# Editing a nanobody against the minor pilin ComGF

The target is the competence type IV pilus minor pilin ComGF, from Coprobacillaceae.

Target sequence: MNNNQDIAVGAKQLADYLLVSKIKTYSEDIGYYDDKGEENTIIFEKRRLVKTPGYEILITDIDDVLFFEKDAYMYMTVTRKNQKYTYMICDLYRKQETYVEE

Starting nanobody, numbered sequentially along the chain: QVQLVETGGGLVQPGGSLRLSCTASGFTFSNFIMNWVRQAPGKGLEWLSGIYNLGRTTYYADSVKGRFTISRDNAKNTLYLQMNSLQPDDTAVYFCAKAARNYPLEEITVGDLDYWGQGTQVTVSS

Backbone model:
């Protein structure tokens, strides 16, 4: 049953990073600028959710991840062993830039 | 300015295949969900398929599931639709479209699409 406690912890840690950030984009990854203006990316690779640069592993042993908007909130859905776990990770209404020009 | 240009339509016999392409410009293609929609003669718009920004996850309408395959090449700013086992009721103008917001593909509708190509005609006839 509790095959998701580490996922919930990783989701909270990701939400903490995004709270103070300017979101560039999100779908199967997240691009954002942190509070120092530096670019960061949340990626899925090798069955892990990872923050780069620095290769900080946020969640391990997952099969997929998706980021999406609903009602002005960003959610993360993680798939592990045919189970899906969904967490609200960002209030997009309080961010005002969803896309940043490159 | 956002531009989407579809190519690859044409006349094909029942049971045949076609591959549609959509070249995107004016936005960072690899940041957005992309979609295919069609309009058959005298009918409304039918959403067919969508693909998330990196191409890992896709979704299909029941009417084309198993026969059509959406894909993207972000290095070429190009969206694709491989259409197999075509039948006369697949005859339509096919549109490439960009989602306005990153909504779940399971809930997306044609009203959520903000930029559209001009379409390419596909005709399936003997």
């Amino acid at each position: 049953m509790n095959n998701n406690q580490d996922i919930a912890v990783g989701a909270k840690q990701l939400a903490d990073y995004l709270l103070v950030s300017k979101i560039k984009t999100y779908s199967e990854d997240i691009g954002y600028y942190d509070d120092k203006g530096e670019e960061n990316t949340i990626i899925f690779e090798k069955r892990r959710l990872v923050k780069t640069p620095g290769y900080e592993i946020l969640i391990t042993d997952i099969d997929d991840v998706l980021f999406f908007e609903k009602d002005a909130y960003m959610y993360m859905t993680v798939t592990r062993k045919n189970q899906k776990y969904t967490y609200m990770i960002c209030d997009l209404y309080r961010k005002q830039e969803t896309y940043v020009e490159e | 300015q956002v531009q989407l240009v579809e190519t690859g339509g044409g006349l094909v016999q029942p049971g045949g295949s076609l591959r549609l392409s959509c070249t995107a410009s004016g936005f960072t293609f690899s940041n957005f969900i992309m979609n295919w929609v069609r309009q058959a003669p005298g009918k409304g718009l039918e959403w067919l398929s969508g693909i998330y920004n990196l191409g890992r996850t896709t979704y299909y309408a029941d009417s084309v599931k198993g026969r059509f395959t959406i894909s993207r090449d972000n290095a070429k700013n190009t969206l694709y639709l491989q259409m197999n086992s075509l039948q006369p009721d697949d005859t339509a103008v096919y549109f490439c479209a960009k989602a306005a917001r990153n909504y779940p593909l399971e809930e997306i509708t044609v009203g959520d699409l903000d930029y559209w190509g001009q379409g390419t005609q596909v005709t399936v006839s003997s």

All structures and binding outcomes here are computed predictions, not laboratory measurements.

## Y52H

Predicted binding after Y52H is far weaker. In the parent, the best design so far, Y52 sits in the binder's CDR2 loop and rests against target E28 and L66. With histidine, no reliable complex emerges. Its smaller, more polar ring probably covers that patch less well.

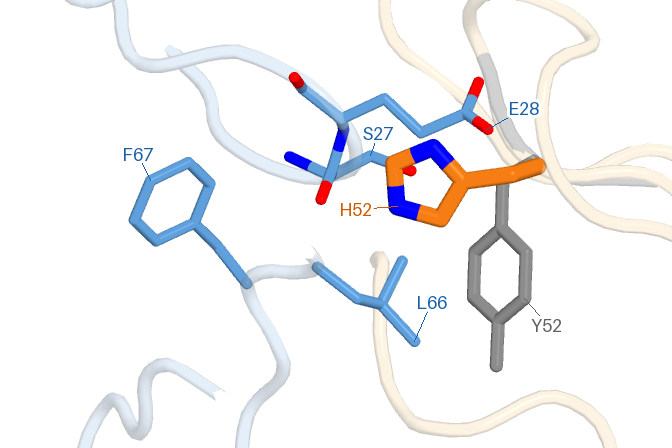
Y52H laid onto the parent's pose, with the old side chain gray, the new one orange and target S27, E28, L66 and F67 blue. Dashes in these pictures mark polar contacts in a single prediction; the text follows the consensus of the predictions, so the two can differ.

## A100S

Modelled affinity after A100S is sharply reduced. Binder A100, in CDR3, has no lasting contact with the target, yet serine leaves the nanobody without a convincing placement. The contacts do not explain this.

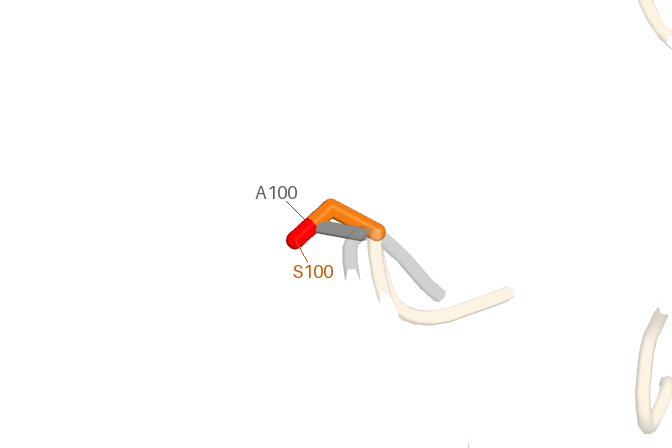
A100S, with no target residue near enough to draw.

## F32L

The F32L change seems to hurt predicted binding badly. F32, in CDR1, lies against target Y99, and with leucine the binding arrangement becomes uncertain. Leucine is also hydrophobic, so the flat aromatic shape may be what matters.

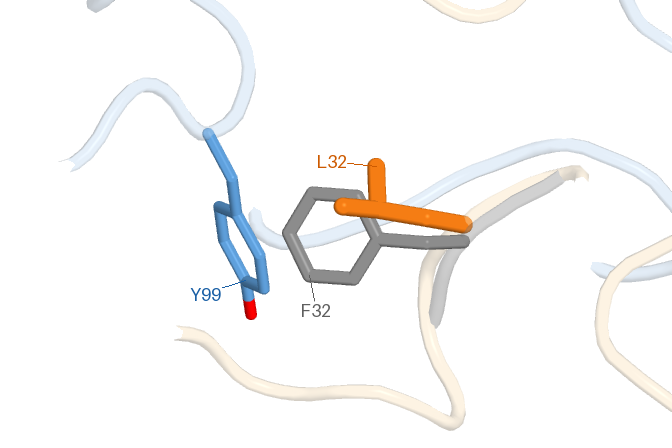
F32L beside target Y99.

## A100S+E107D

Binding after A100S+E107D is expected to be much weaker. The parent's E107, in CDR3, forms a salt bridge with target K70, while the variant has no dependable pose. A100S is already very damaging alone, so this says little about E107D.

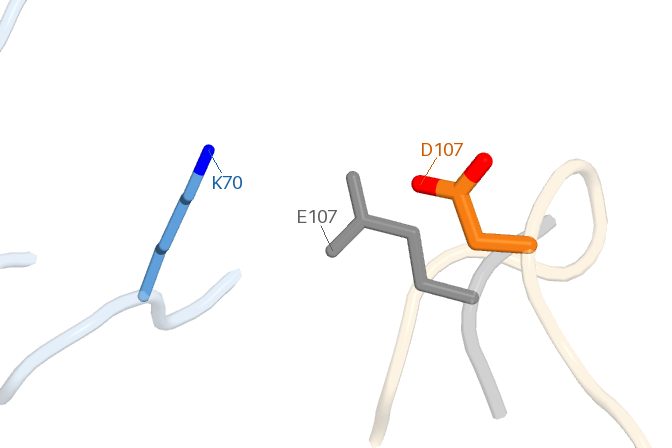
E107D beside target K70.

## P104V

Predicted affinity after P104V is reduced. Both proline and valine at this CDR3 position touch target F68, so no lost contact accounts for the drop. Valine, which branches right beside the backbone, may fit less comfortably against the ring.

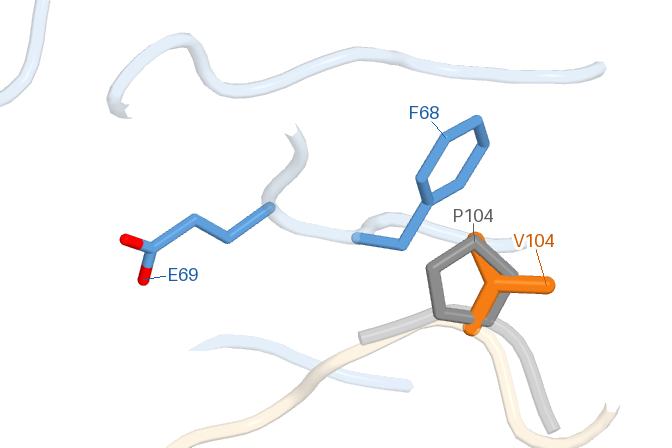
P104V with target F68 and E69.

## F32G

The F32G change seems to do serious harm in the prediction. Glycine removes the side chain that meets target Y99, and no clear binding mode remains. It may also make CDR1 too flexible.

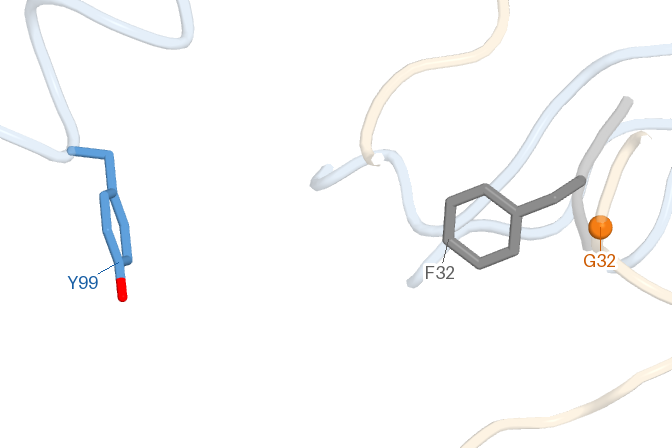
F32G near target Y99.

## N53K

Computed binding after N53K is far weaker. N53, in CDR2, nestles against target S27 and hydrogen bonds to S27, D29 and the backbone of E28. Lysine yields no trustworthy complex. Its charge suits an acidic loop, but it probably cannot reproduce the short amide's bonding geometry.

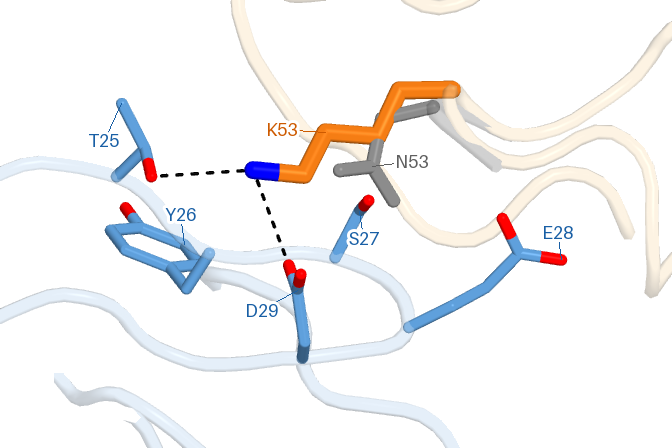
N53K with target residues T25 through D29.

## I33L

Predicted affinity after I33L is essentially unchanged, and the parent stays. I33, in CDR1, only grazes target S27, and leucine makes no steady contact. There seems to be little at stake in this swap.

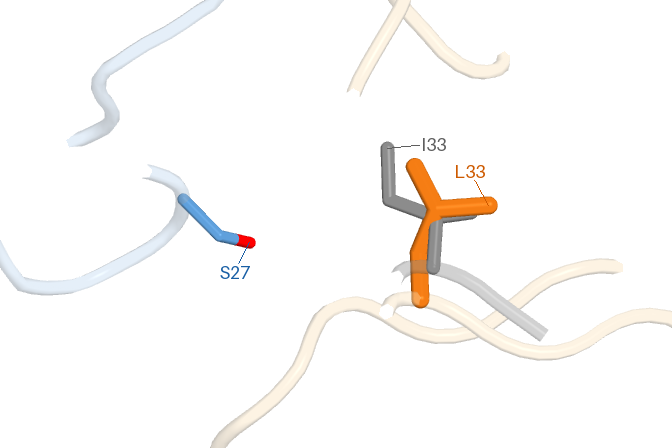
I33L near target S27.

## I33E+T57N

The I33E+T57N change seems to help predicted binding, and this variant becomes the parent. E33 has no persistent target contact. In CDR2, N57 hydrogen bonds to target E28 and D64 as threonine does, and keeps the bond from its own backbone to E28. Elsewhere, binder N102 stops packing against target Y26.

The amide might meet the acidic side chains at a better angle, but the contacts show no clear gain, and neither edit can be credited alone.

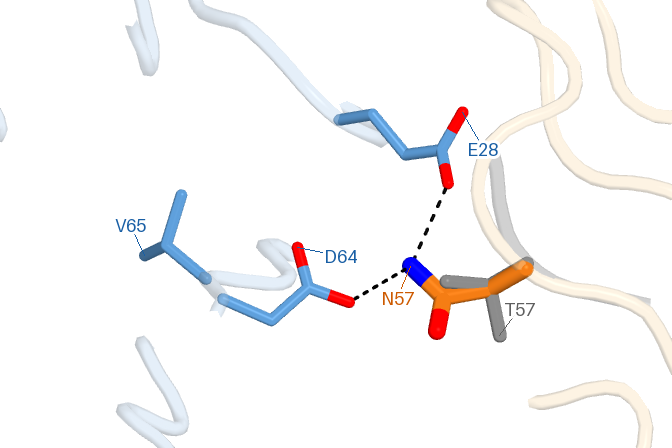
T57N with target E28, D64 and V65.

## N53S+G55S

Modelled binding after N53S+G55S is much weaker. In the parent, N53 bonds across the target's S27–D29 loop and the backbone of G55 bonds to target E28. The variant cannot be placed reliably. Serine may be too short at 53, or may hinder a turn that needs glycine at 55.

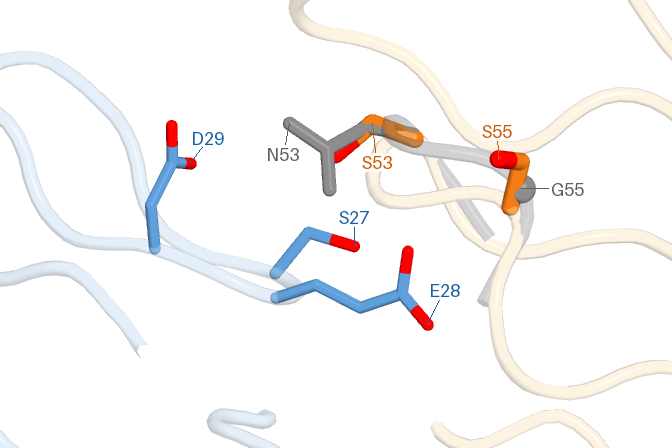
N53S+G55S laid onto the parent's pose, with target S27, E28 and D29.

## R56I

Expected affinity after R56I is greatly reduced. R56, in CDR2, forms a salt bridge with target D64, hydrogen bonds to the backbone of E28 and V65, and lies against E28 and F44. Isoleucine gives no credible pose, probably because it has neither arginine's reach nor its charged, hydrogen-bonding tip.

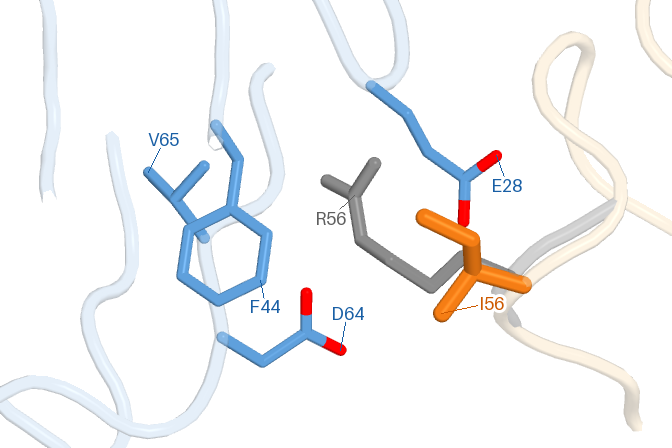
R56I laid onto the parent's pose, with target E28, F44, D64 and V65.

## F32N+Y52N

The F32N+Y52N change seems to hurt severely, leaving no well-defined predicted complex. It removes the binder's Y52 ring from target E28 and L66, a plausible cause. F32 has no steady target contact in this parent but may still shape CDR1, so either edit could contribute.

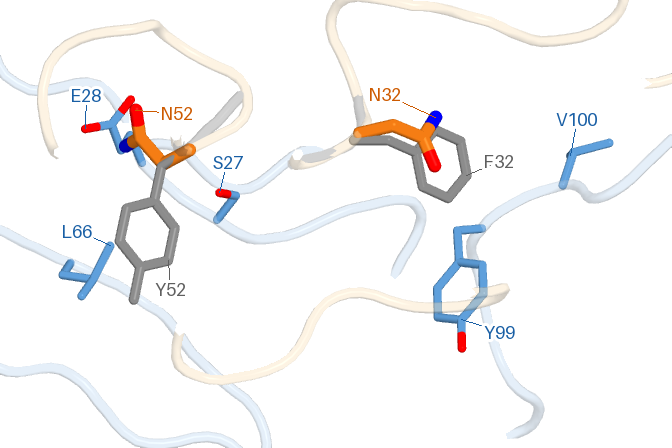
F32N+Y52N laid onto the parent's pose, with target S27, E28, L66, Y99 and V100.

## L54G

Predicted binding after L54G is far weaker. Glycine keeps this CDR2 position's backbone hydrogen bond to target E28 but loses leucine's packing against E28 and D29. Even acidic residues offer carbon atoms to pack against, and losing that contact, or loosening the loop, may explain the drop.

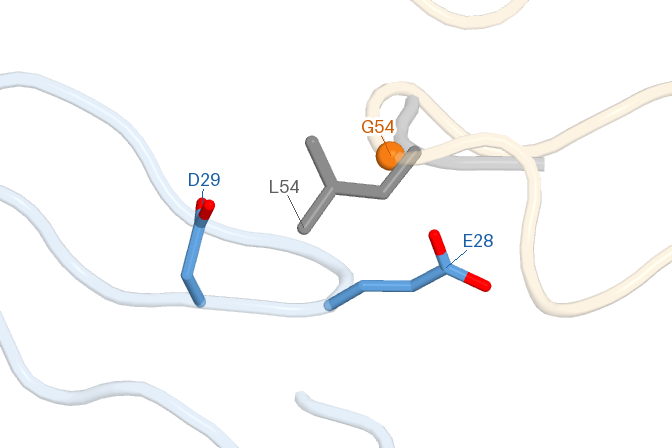
L54G with target E28 and D29.

## E107D

Computed affinity after E107D is improved, and the edit joins the parent. The shorter aspartate gives up the salt bridge to target K70 and finds no lasting replacement. The contacts do not explain the gain, though it suggests that this bridge is dispensable, as solvent-exposed ones often are.

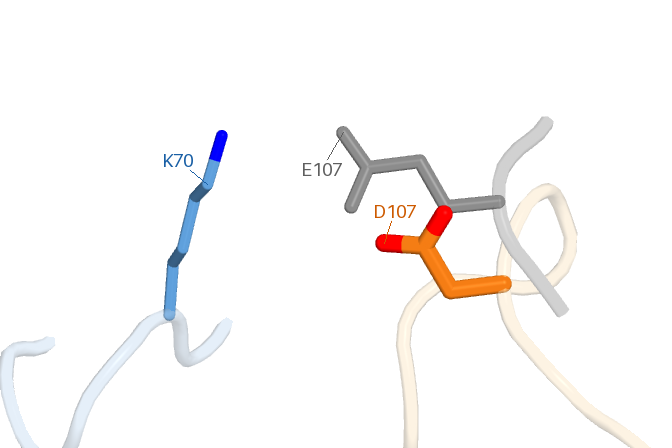
E107D near target K70.

## P104L

The P104L change seems to help in the prediction, and it is carried forward too. Leucine still rests on target F68. Backbone hydrogen bonds present in the starting design also return, from binder N31 to target T25 and from binder N102 to target E69. Leucine reaches farther than valine and branches farther from the backbone, which may let it meet the ring while CDR3 settles more favorably.

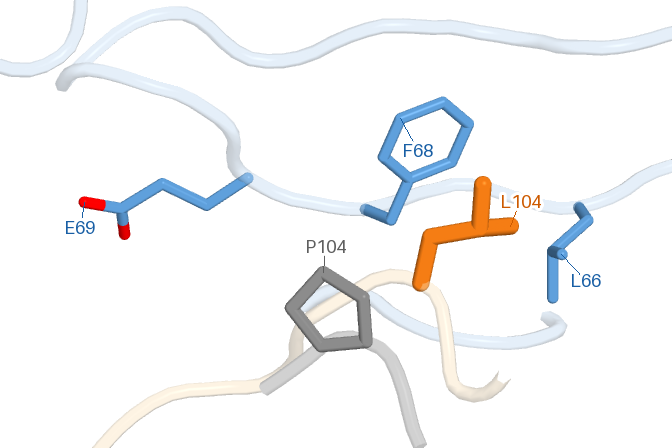
P104L with target L66, F68 and E69.

## R56V

Binding after R56V is predicted to be much weaker, with no reliable placement on the target. Like isoleucine, valine cannot supply arginine's salt bridge to target D64 or its side-chain hydrogen bonds to the E28 and V65 backbone. A short hydrophobic group appears insufficient here.

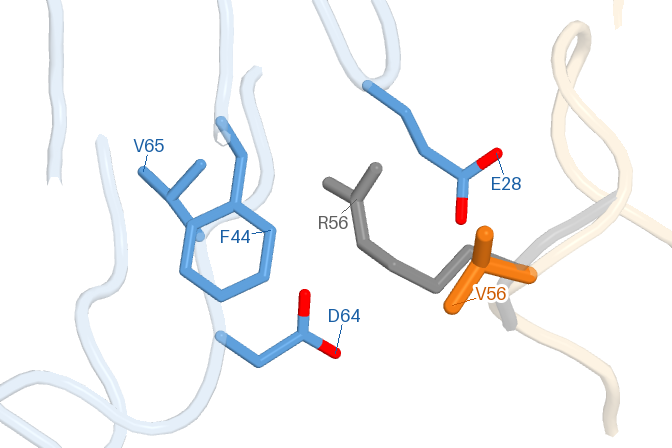
R56V laid onto the parent's pose, with target E28, F44, D64 and V65.

## N53H

Modelled affinity after N53H is sharply reduced. Histidine keeps the side-chain hydrogen bonds to target S27, D29 and the E28 backbone, and adds packing against E28. However, the bond from its own backbone to S27 disappears, as does the one from binder N31 to target T25. The bulkier ring may nudge the chains out of alignment.

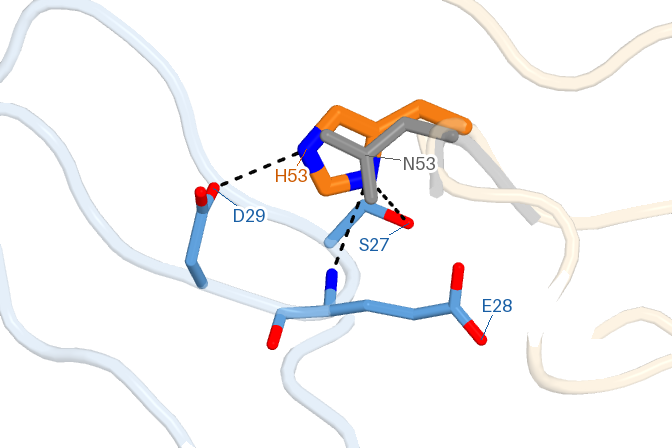
N53H with target S27, E28 and D29.

## N53S+N57R

The N53S+N57R change seems to hurt predicted binding greatly. S53 only brushes target S27 and E28, losing asparagine's hydrogen bonds. R57 forms salt bridges with target E28 and D64 and bonds to the V65 backbone. Meanwhile, binder R56 leaves target D64 and F44 for a salt bridge with D29, and binder N31 loses its backbone bond to target T25.

The new charge pairs apparently fail to offset these losses, though the effects of the two edits cannot be separated.

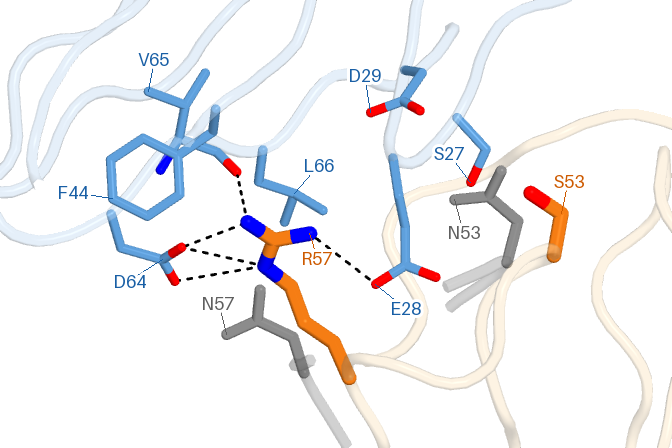
N53S+N57R with target S27, E28, D29, F44, D64, V65 and L66.

## Y52N

Computed binding after Y52N is far weaker, with no convincing pose even though binder F32 is intact. Asparagine, like histidine, is probably too small and polar to replace tyrosine against target E28 and L66.

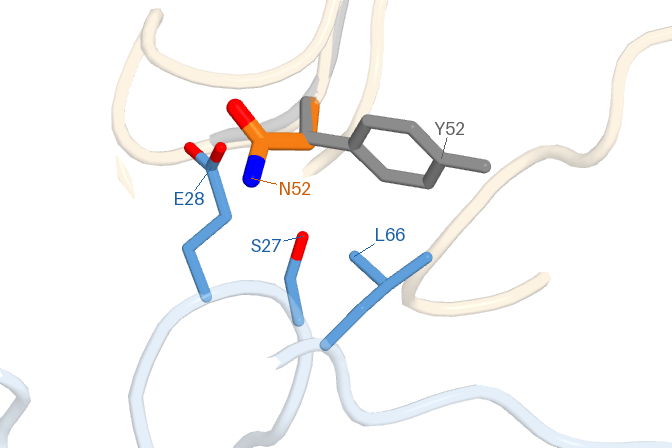
Y52N laid onto the parent's pose, with target S27, E28 and L66.

## The final design: I33E+T57N+P104L+E107D

The best design carries these four edits. It is predicted to bind far better than the starting nanobody, and its interface is modelled with confidence.

Final sequence: QVQLVETGGGLVQPGGSLRLSCTASGFTFSNFEMNWVRQAPGKGLEWLSGIYNLGRNTYYADSVKGRFTISRDNAKNTLYLQMNSLQPDDTAVYFCAKAARNYLLEDITVGDLDYWGQGTQVTVSS

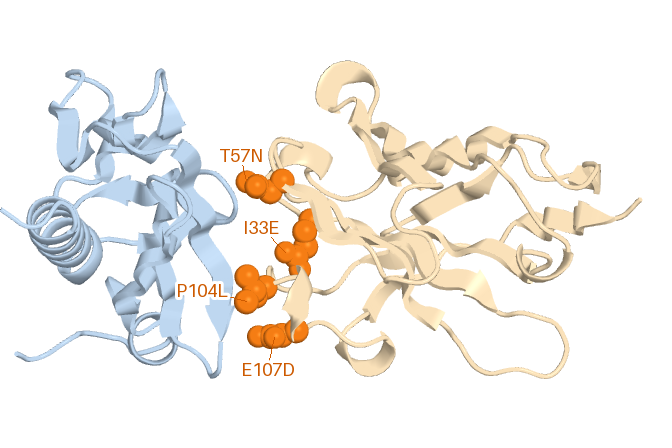
The final complex, with the target pale blue, the binder pale orange and the side chains that differ from the start as orange spheres.

## What ComGF wants from a binder

The predictions favor a CDR2 closely fitted to the target's S27–D29 loop and D64–L66 strand. On the binder, that means a large aromatic ring at 52, asparagine's compact amide at 53, leucine's packing at 54 and arginine's reach and charge at 56. G55 adds a backbone hydrogen bond, while a neutral polar side chain at 57 meets target E28 and D64. Asparagine is favored there, though it is tested only together with I33E.

In CDR3, binder R101, N102 and Y103 gather around target E69. Position 104 favors a hydrophobic side chain against target F68, with leucine ahead of proline and valine behind it. At binder position 107, aspartate is preferred even without a salt bridge.

The predictions argue against shrinking binder residues 52, 54 or 56, replacing N53, or assuming that added positive charge will suit an acidic patch. They also favor keeping the binder's F32 and A100, although neither steadily touches the target in the final complex.